Student: Which surface does this antibody Fv cover?

Tutor: Several strands, neighbouring loops and one spot on a helix of a DUF5659 domain-containing protein from Chlamydiia.

Student: Here is the target: MKNDFKIIISSDLDYEDLCAEIYFDNQFVAILTQEKGFENLLIEIYPPENKKSWLFKFSEFENILKKAKEKLWEMQKK

And the starting design: VH: EVQLVESGGGLIQPGGSLRLSCAASGFTLNSSRISWVRQAPGKGLEWVSVIYSDGSTYYADSVKGRFTISRDNSKNTLYLQMSSLRAEDTAVYYCARTHRPKLAYWGQGTMVTVSS VL: DIQMTQSPFTLSASVGDRVTITCRASQSIGGSLNWYQQKPGKAPKLLIYAAFTLTSGVPSRFSGSESGTDFTLTISSLQPEDFATYYCQQRFLLPRTFGQGTKVEIK

In silico complex, binder last:
Amino acid sequence: MKNDFKIIISSDLDYEDLCAEIYFDNQFVAILTQEKGFENLLIEIYPPENKKSWLFKFSEFENILKKAKEKLWEMQKK
Amino acid sequence: EVQLVESGGGLIQPGGSLRLSCAASGFTLNSSRISWVRQAPGKGLEWVSVIYSDGSTYYADSVKGRFTISRDNSKNTLYLQMSSLRAEDTAVYYCARTHRPKLAYWGQGTMVTVSS
Amino acid sequence: DIQMTQSPFTLSASVGDRVTITCRASQSIGGSLNWYQQKPGKAPKLLIYAAFTLTSGVPSRFSGSESGTDFTLTISSLQPEDFATYYCQQRFLLPRTFGQGTKVEIK
Repeated sequence: MKNDFKIIISSDLDYEDLCAEIYFDNQFVAILTQEKGFENLLIEIYPPENKKSWLFKFSEFENILKKAKEKLWEMQKK
Repeated sequence: EVQLVESGGGLIQPGGSLRLSCAASGFTLNSSRISWVRQAPGKGLEWVSVIYSDGSTYYADSVKGRFTISRDNSKNTLYLQMSSLRAEDTAVYYCARTHRPKLAYWGQGTMVTVSS
Repeated sequence: DIQMTQSPFTLSASVGDRVTITCRASQSIGGSLNWYQQKPGKAPKLLIYAAFTLTSGVPSRFSGSESGTDFTLTISSLQPEDFATYYCQQRFLLPRTFGQGTKVEIK
């Protein structure tokens, strides 16, 4: 396994606003949506396909959430 | 068990109107984003329109002002009202669910032919 | 609008060949790219989403990659059932736009 996170910026299904999608080892983990404004981001977290739960190092997950928020802000400034 | 079934295609003269239907089963339309995508014979795919779960609608420039997407939640059915049809609107029309990145479901398509 | 430029338009290959199809976006799309497979007379089927992630049930011989605005679909060992037309699609902005398609023909 690669043990890496990836962040994908996409249009949300329900709104025009951009979303940040978080993947781990090419599996979908979570999506950050800003339907209530960027200051009030919501996160939807999804279970893994082949096991009961995700197991992440705390600092790595904390960091990817921060990076996802930063990337969302950066890409929507245009 | 998710299914999307298009209907209402046919042969129509230029300037005419036609309404396509997309009957959904296995999920509720009002909780999903549903698009119309078309494919002219021998050509590639072209996105046409989308309706969001909140009822917002968007259109490709090529159909804006002529096509209207809508849904009837009591019938779990999506519609595409087409008017002022042109020869370049000739295509197979698909409805497709593009809901969260895990799933994309497509119907079988319905053929619309615009010809004199 | 975001243009998706796909190449080649047609590709002839033998069973067992490694096949690579490319798709270039006219601007950054944040990695939000899908790959579809379409067989004659059938609706498109989603193979890969988010540039890398295989849809459930898609064989591991399919893979996707990204470098900047360039995206690739690779079939590591072509099988008879892979004869189809392949499309890329961006999910970054409306209107959603597709590449022109790549028809993979078995030689």

Tutor: Every structure and effect we discuss is computed, not measured. H: and L: mark the binder's heavy and light chains, each numbered sequentially; unprefixed residues are the target's. Changes go into the template, the best design so far.

Student: Does L:Ile29→Phe + L:Ala50→Trp compromise recognition of the target?

Tutor: Yes, predicted recognition suffers badly. L:Ile29 only grazes Ile9, while L:Ala50 rests against Tyr23. With both enlarged, no reliable binding arrangement emerges, perhaps through crowding.

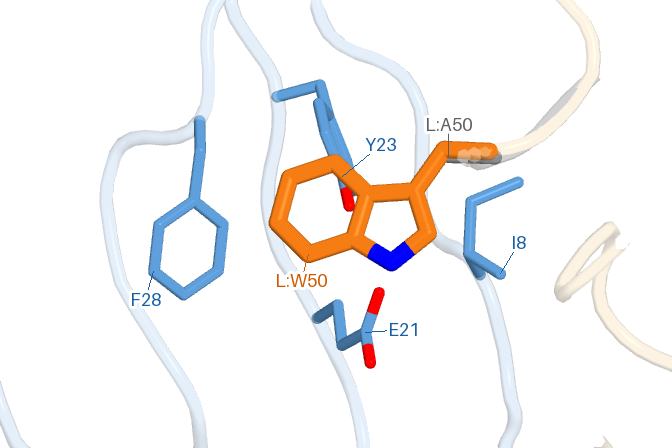
L:Ala50→Trp overlaid on the template's pose near Ile8 and Tyr23, with the old side chain gray, the new orange and target residues blue. Only one of the repeated predictions is pictured each time, with dashes for its possible hydrogen bonds; the text goes by what most predictions agree on, which may be fewer bonds.

Student: Is L:Phe92→Tyr neutral for binding?

Tutor: Yes, it's predicted to be about neutral, so the template stays. Either ring in CDR-L3 lies against hydrophobic Ile9, Leu18 and Met75. Tyrosine adds a hydrogen bond to Met75's backbone, but elsewhere H:Tyr58 loses one to Glu16.

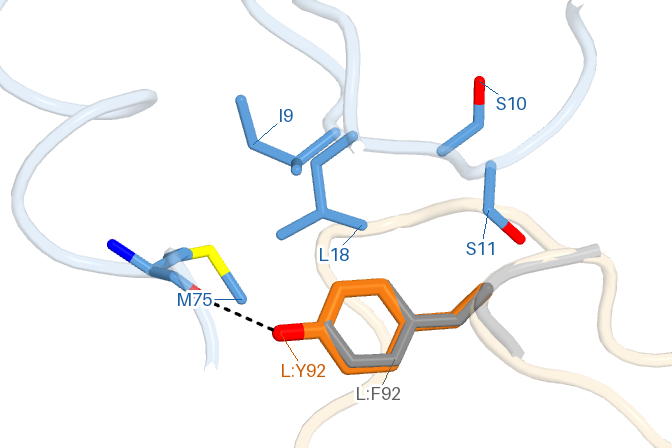
L:Phe92→Tyr beside Ile9, Leu18 and Met75.

Student: Is the binder improved by H:Tyr52→Leu?

Tutor: It appears so in the predictions, and this becomes the template. The CDR-H2 tyrosine spans Leu13, Asp14 and Tyr15; leucine touches only Leu13, a reasonable hydrophobic match. Yet H:Tyr58 lets go of Glu16 and acidic H:Asp54 approaches it, so the contacts don't readily explain the gain.

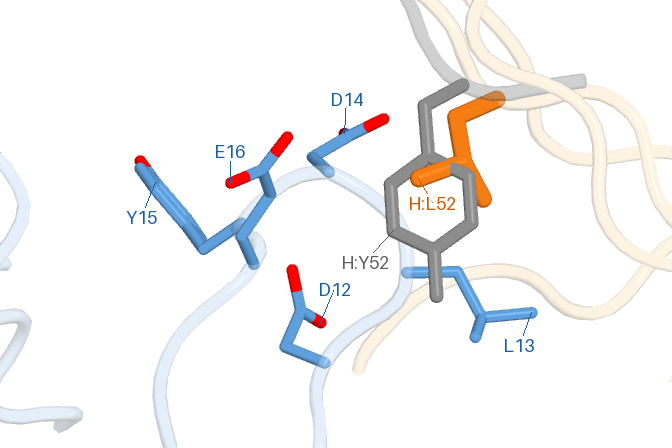
H:Tyr52→Leu beside Leu13, Asp14 and Tyr15.

Student: Suppose someone swaps in H:Arg100→Gly + L:Arg96→Leu. Is that an upgrade?

Tutor: No, a large predicted downgrade. H:Arg100 forms salt bridges with Asp12 and Glu44, and L:Arg96 hydrogen-bonds to Ser11. Neither new side chain can do that, which may be why the Fv finds no convincing placement.

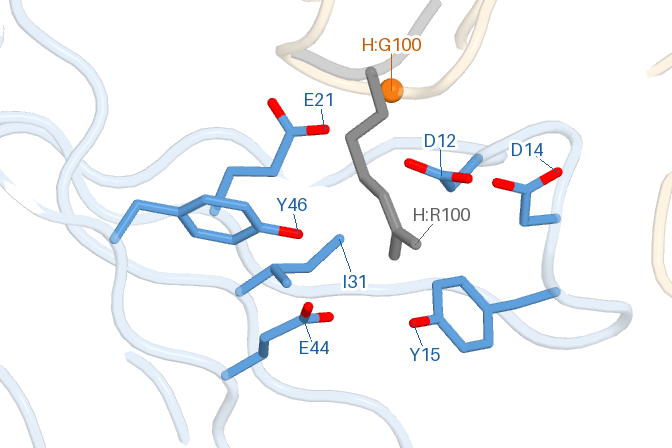
H:Arg100→Gly near Asp12, Ile31 and Glu44.

Student: What would you expect from L:Thr53→Ala + L:Arg91→Tyr?

Tutor: Expect stronger binding; both join the template. L:Ala53 trades threonine's contacts with Asn26 for packing against Tyr23. L:Tyr91 gives up arginine's salt bridge to Glu21 but leans on Ser10 and keeps the backbone pairing with Ser11. Packing may outweigh exposed polar bonds here, though neither change can be credited alone.

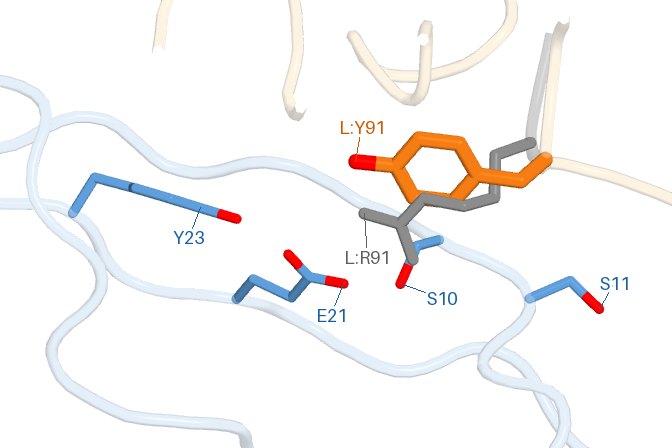
L:Arg91→Tyr near Ser10, Ser11 and Glu21.

Student: In which direction does L:Gly30→Thr + L:Ser32→Phe push binding?

Tutor: Sharply downward, as modelled, with no dependable pose. These small CDR-L1 residues hydrogen-bond to the target strand's backbone, both at Ile9 and the serine also at Ser10. Added bulk probably prevents that close approach.

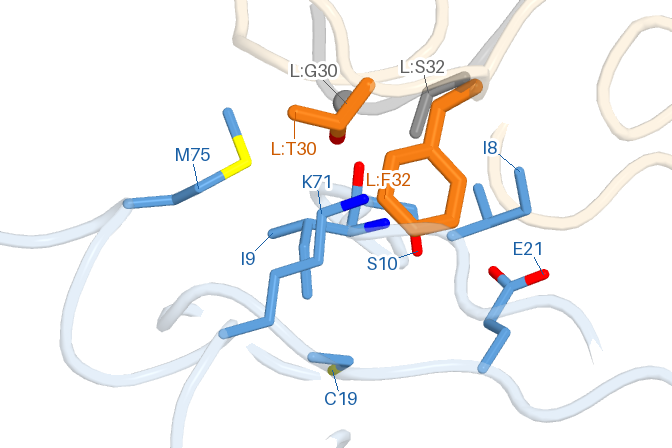
L:Gly30→Thr + L:Ser32→Phe overlaid on the template's pose near Ile8, Ile9 and Ser10.

Student: Does L:Ser32→Gly + L:Tyr49→Ala compromise recognition?

Tutor: Yes, computed recognition weakens. Glycine loses serine's hydrogen bonds to the strand, and alanine loses the framework tyrosine's contact with Tyr23. New contacts from H:Lys102 apparently don't compensate.

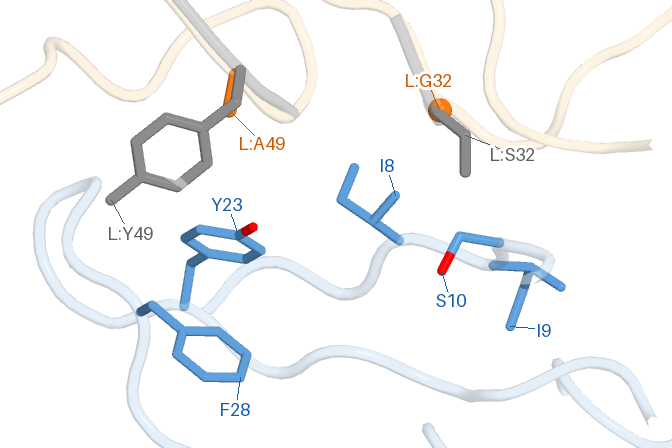
L:Ser32→Gly + L:Tyr49→Ala near Ile9, Ser10 and Tyr23.

Student: Is H:Arg100→Gly + L:Phe92→Leu neutral?

Tutor: No, it's predicted to be detrimental. CDR-H3 loses its salt bridges to Asp12 and Glu44, while leucine touches Ile9 and Ser10 but misses Leu18 and Met75. Either loss could be responsible.

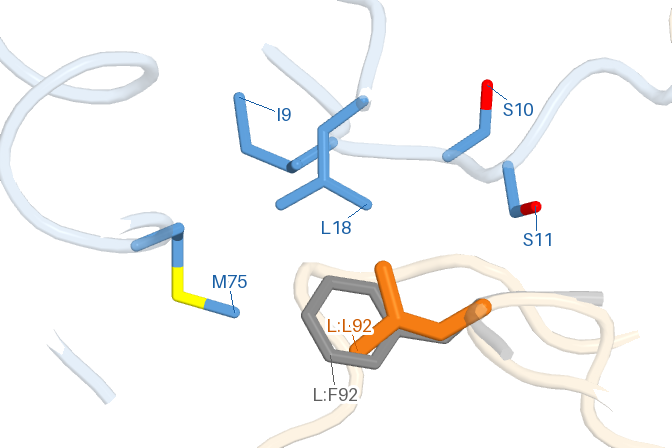
L:Phe92→Leu with Ile9, Ser10, Leu18 and Met75.

Student: Is the binder improved by H:Arg33→Gly + H:Asp54→Thr?

Tutor: It appears so, by a large predicted margin, and the template takes both. Arginine's contacts with Leu13 and Asp14 give way to a hydrogen bond from glycine's backbone to Asp14. Threonine replaces a negative charge near Glu16 with a hydrogen bond to it. H:Ser53 also gains backbone pairing with Leu13, suggesting that together the changes let this acidic loop settle closer.

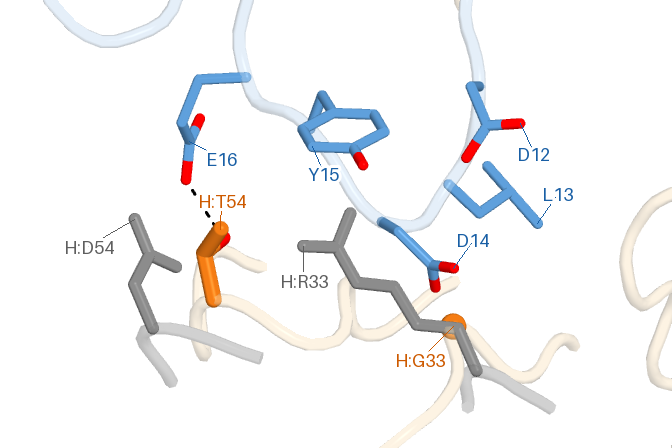
H:Arg33→Gly + H:Asp54→Thr beside Leu13, Asp14 and Glu16.

Student: Would swapping in H:His99→Lys + L:Gly30→Ser be an upgrade?

Tutor: No, the prediction is more of a wash, and the template stays. Neither residue at H:99 holds a lasting contact. L:Ser30 bonds to Ile9's backbone and to Lys71, but glycine's backbone-to-backbone bond disappears, possibly an even trade.

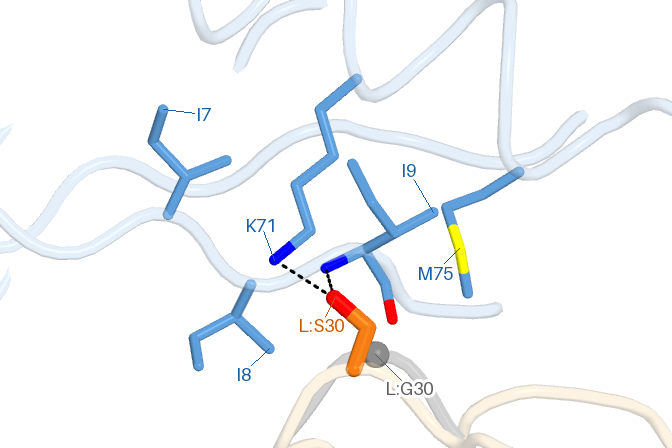
L:Gly30→Ser near Ile9 and Lys71.

Student: What should I expect with L:Phe52→Val + L:Tyr91→His?

Tutor: Expect weaker binding. L:Phe52 covers Lys6, Ile8, Tyr23 and Asn26, whereas valine reaches only Lys6. Histidine keeps the bonds to Ser11 but loses tyrosine's packing against Ser10. The smaller side chains seem to leave useful surface uncovered.

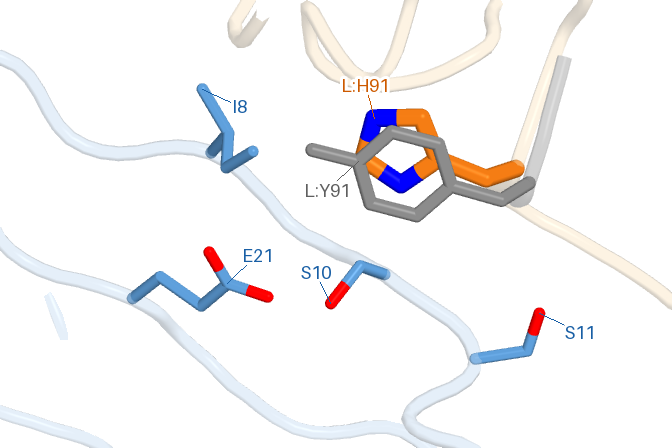
L:Tyr91→His near Ser10 and Ser11.

Student: Which way does H:Gly33→Lys + H:Arg100→Tyr push binding?

Tutor: Downward, by prediction. Lysine adds bonds to the backbone of Ser11 and Tyr15, but CDR-H2 loses its hold on Leu13. Tyrosine only brushes the target, forfeiting arginine's salt bridge to Asp12 and its packing against Phe28 and Ile31.

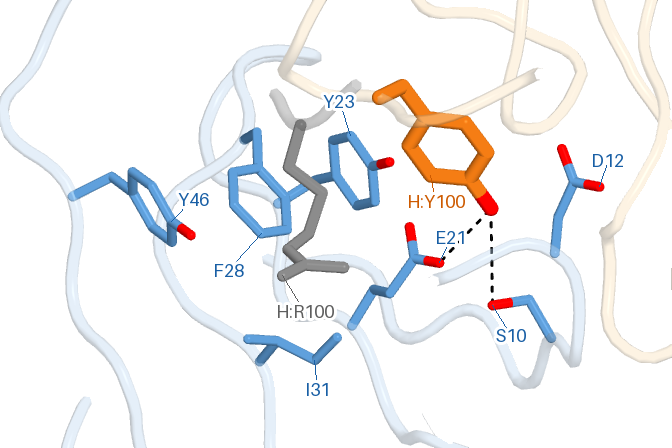
H:Arg100→Tyr near Asp12, Phe28 and Ile31.

Student: Does H:Ser32→Asp + L:Gly30→Lys compromise recognition?

Tutor: Yes, modelled recognition declines. H:Ser32 hardly meets Asp14, and aspartate puts a like charge beside it. L:Lys30 keeps the backbone bond and adds packing against Ile9 and Met75, so repulsion is the likelier cause, though unproven.

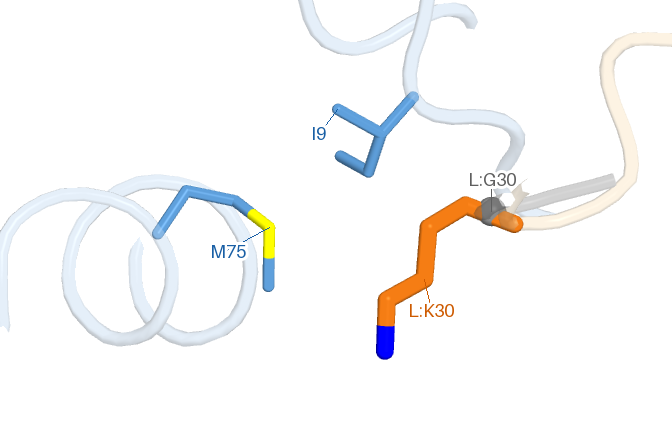
L:Gly30→Lys beside Ile9 and Met75.

Student: Is L:Phe92→Arg a neutral change?

Tutor: No, it's predicted to be severely detrimental. Arginine still reaches Ile9 and Met75, even bonding to the latter's backbone, but loses Leu18. A charge probably suits this hydrophobic patch poorly.

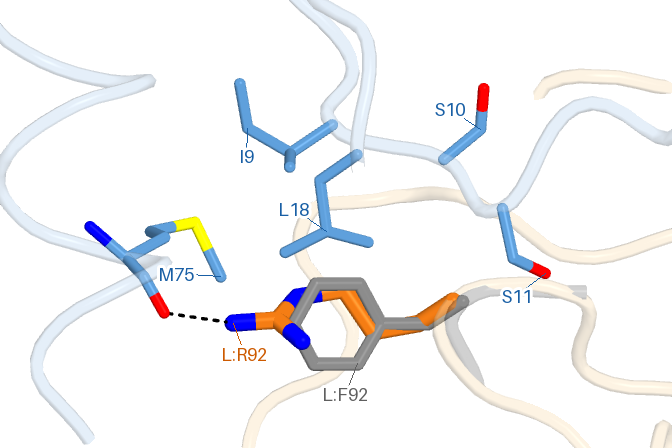
L:Phe92→Arg beside Ile9, Leu18 and Met75.

Student: Is the binder improved by L:Ser32→Thr?

Tutor: It appears not; predicted binding worsens greatly. Threonine still touches Ser10, but both this position and L:Gly30 lose their bonds to Ile9's backbone. One extra methyl group seems enough to disturb the fit against the strand.

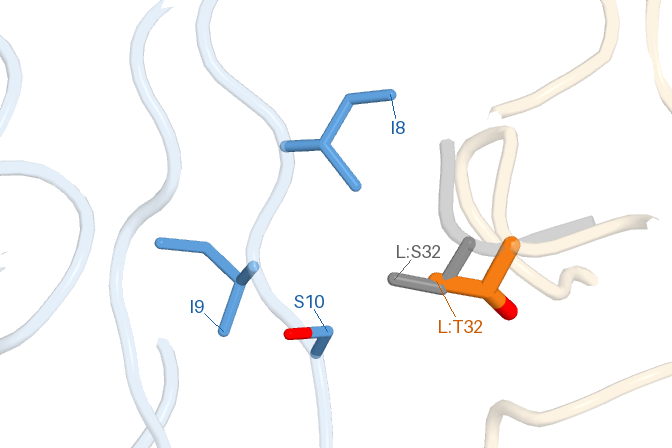
L:Ser32→Thr beside Ile8, Ile9 and Ser10.

Student: Suppose the design carries L:Ala50→Arg + L:Phe92→Ala. Is that an upgrade?

Tutor: No, a steep computed downgrade. Arginine retains contact with Ile8 and Tyr23 and adds a bond to Asn26's backbone. L:Ala92, however, abandons Ile9, Leu18 and Met75, plausibly the costlier change, and L:Gly30 loses its backbone pairing.

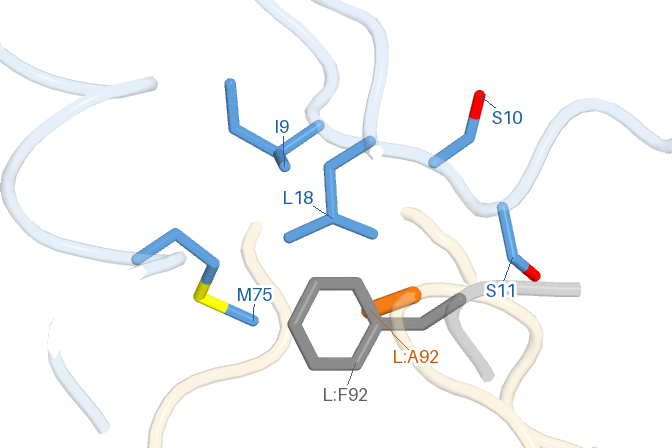
L:Phe92→Ala with Ile9, Leu18 and Met75.

Student: What would you expect from H:Lys102→His + L:Tyr49→Leu?

Tutor: Expect weaker binding. Neither residue at H:102 engages the target consistently, and leucine meets Tyr23 as tyrosine does. An aromatic partner may suit Tyr23 better, but the contacts don't settle it.

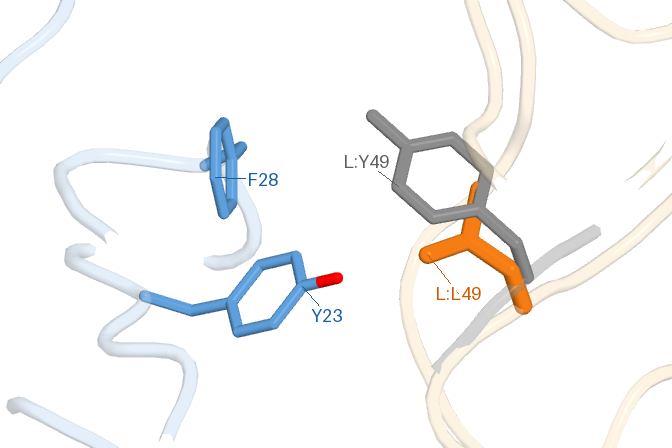
L:Tyr49→Leu near Tyr23 and Phe28.

Student: Which design comes out best overall?

Tutor: The one carrying H:Arg33→Gly + H:Tyr52→Leu + H:Asp54→Thr + L:Thr53→Ala + L:Arg91→Tyr. It is predicted to bind far better than the start, with a confidently modelled interface.

Its sequence is: VH: EVQLVESGGGLIQPGGSLRLSCAASGFTLNSSGISWVRQAPGKGLEWVSVILSTGSTYYADSVKGRFTISRDNSKNTLYLQMSSLRAEDTAVYYCARTHRPKLAYWGQGTMVTVSS VL: DIQMTQSPFTLSASVGDRVTITCRASQSIGGSLNWYQQKPGKAPKLLIYAAFALTSGVPSRFSGSESGTDFTLTISSLQPEDFATYYCQQYFLLPRTFGQGTKVEIK

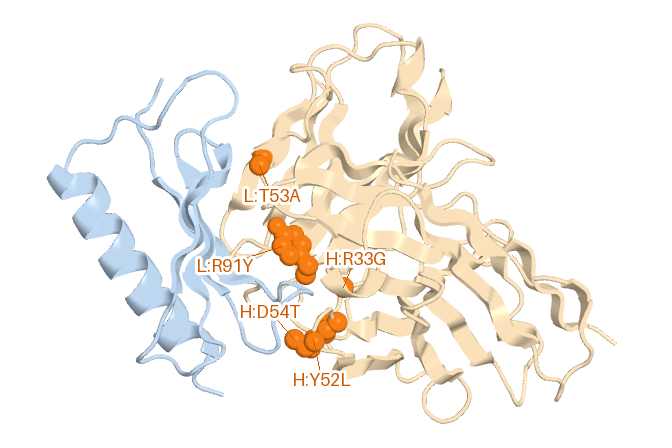
The whole final complex, with the target pale blue, the binder pale orange and side chains that differ from the start as orange spheres.

Student: So what does this target want from a binder?

Tutor: Along Ile9 to Ser11, the predictions favor close hydrogen bonding, with serine at L:32, glycine or serine at L:30, and the backbones of L:91 and L:92 meeting Ser11. They favor phenylalanine or tyrosine at L:92 over Ile9, Leu18 and Met75. Paired changes also suggest keeping L:Tyr49 and L:Phe52 against Tyr23, and L:Tyr91 against Ser10.

At the acidic loop, they favor H:Leu52 against Leu13 and, again from paired changes, tiny H:Gly33, uncharged polar H:Thr54 facing Glu16, and positive H:Arg100 reaching Asp12. They argue against extra bulk at L:32, arginine or small side chains at L:92, and negative charges beside Asp14 or Glu16.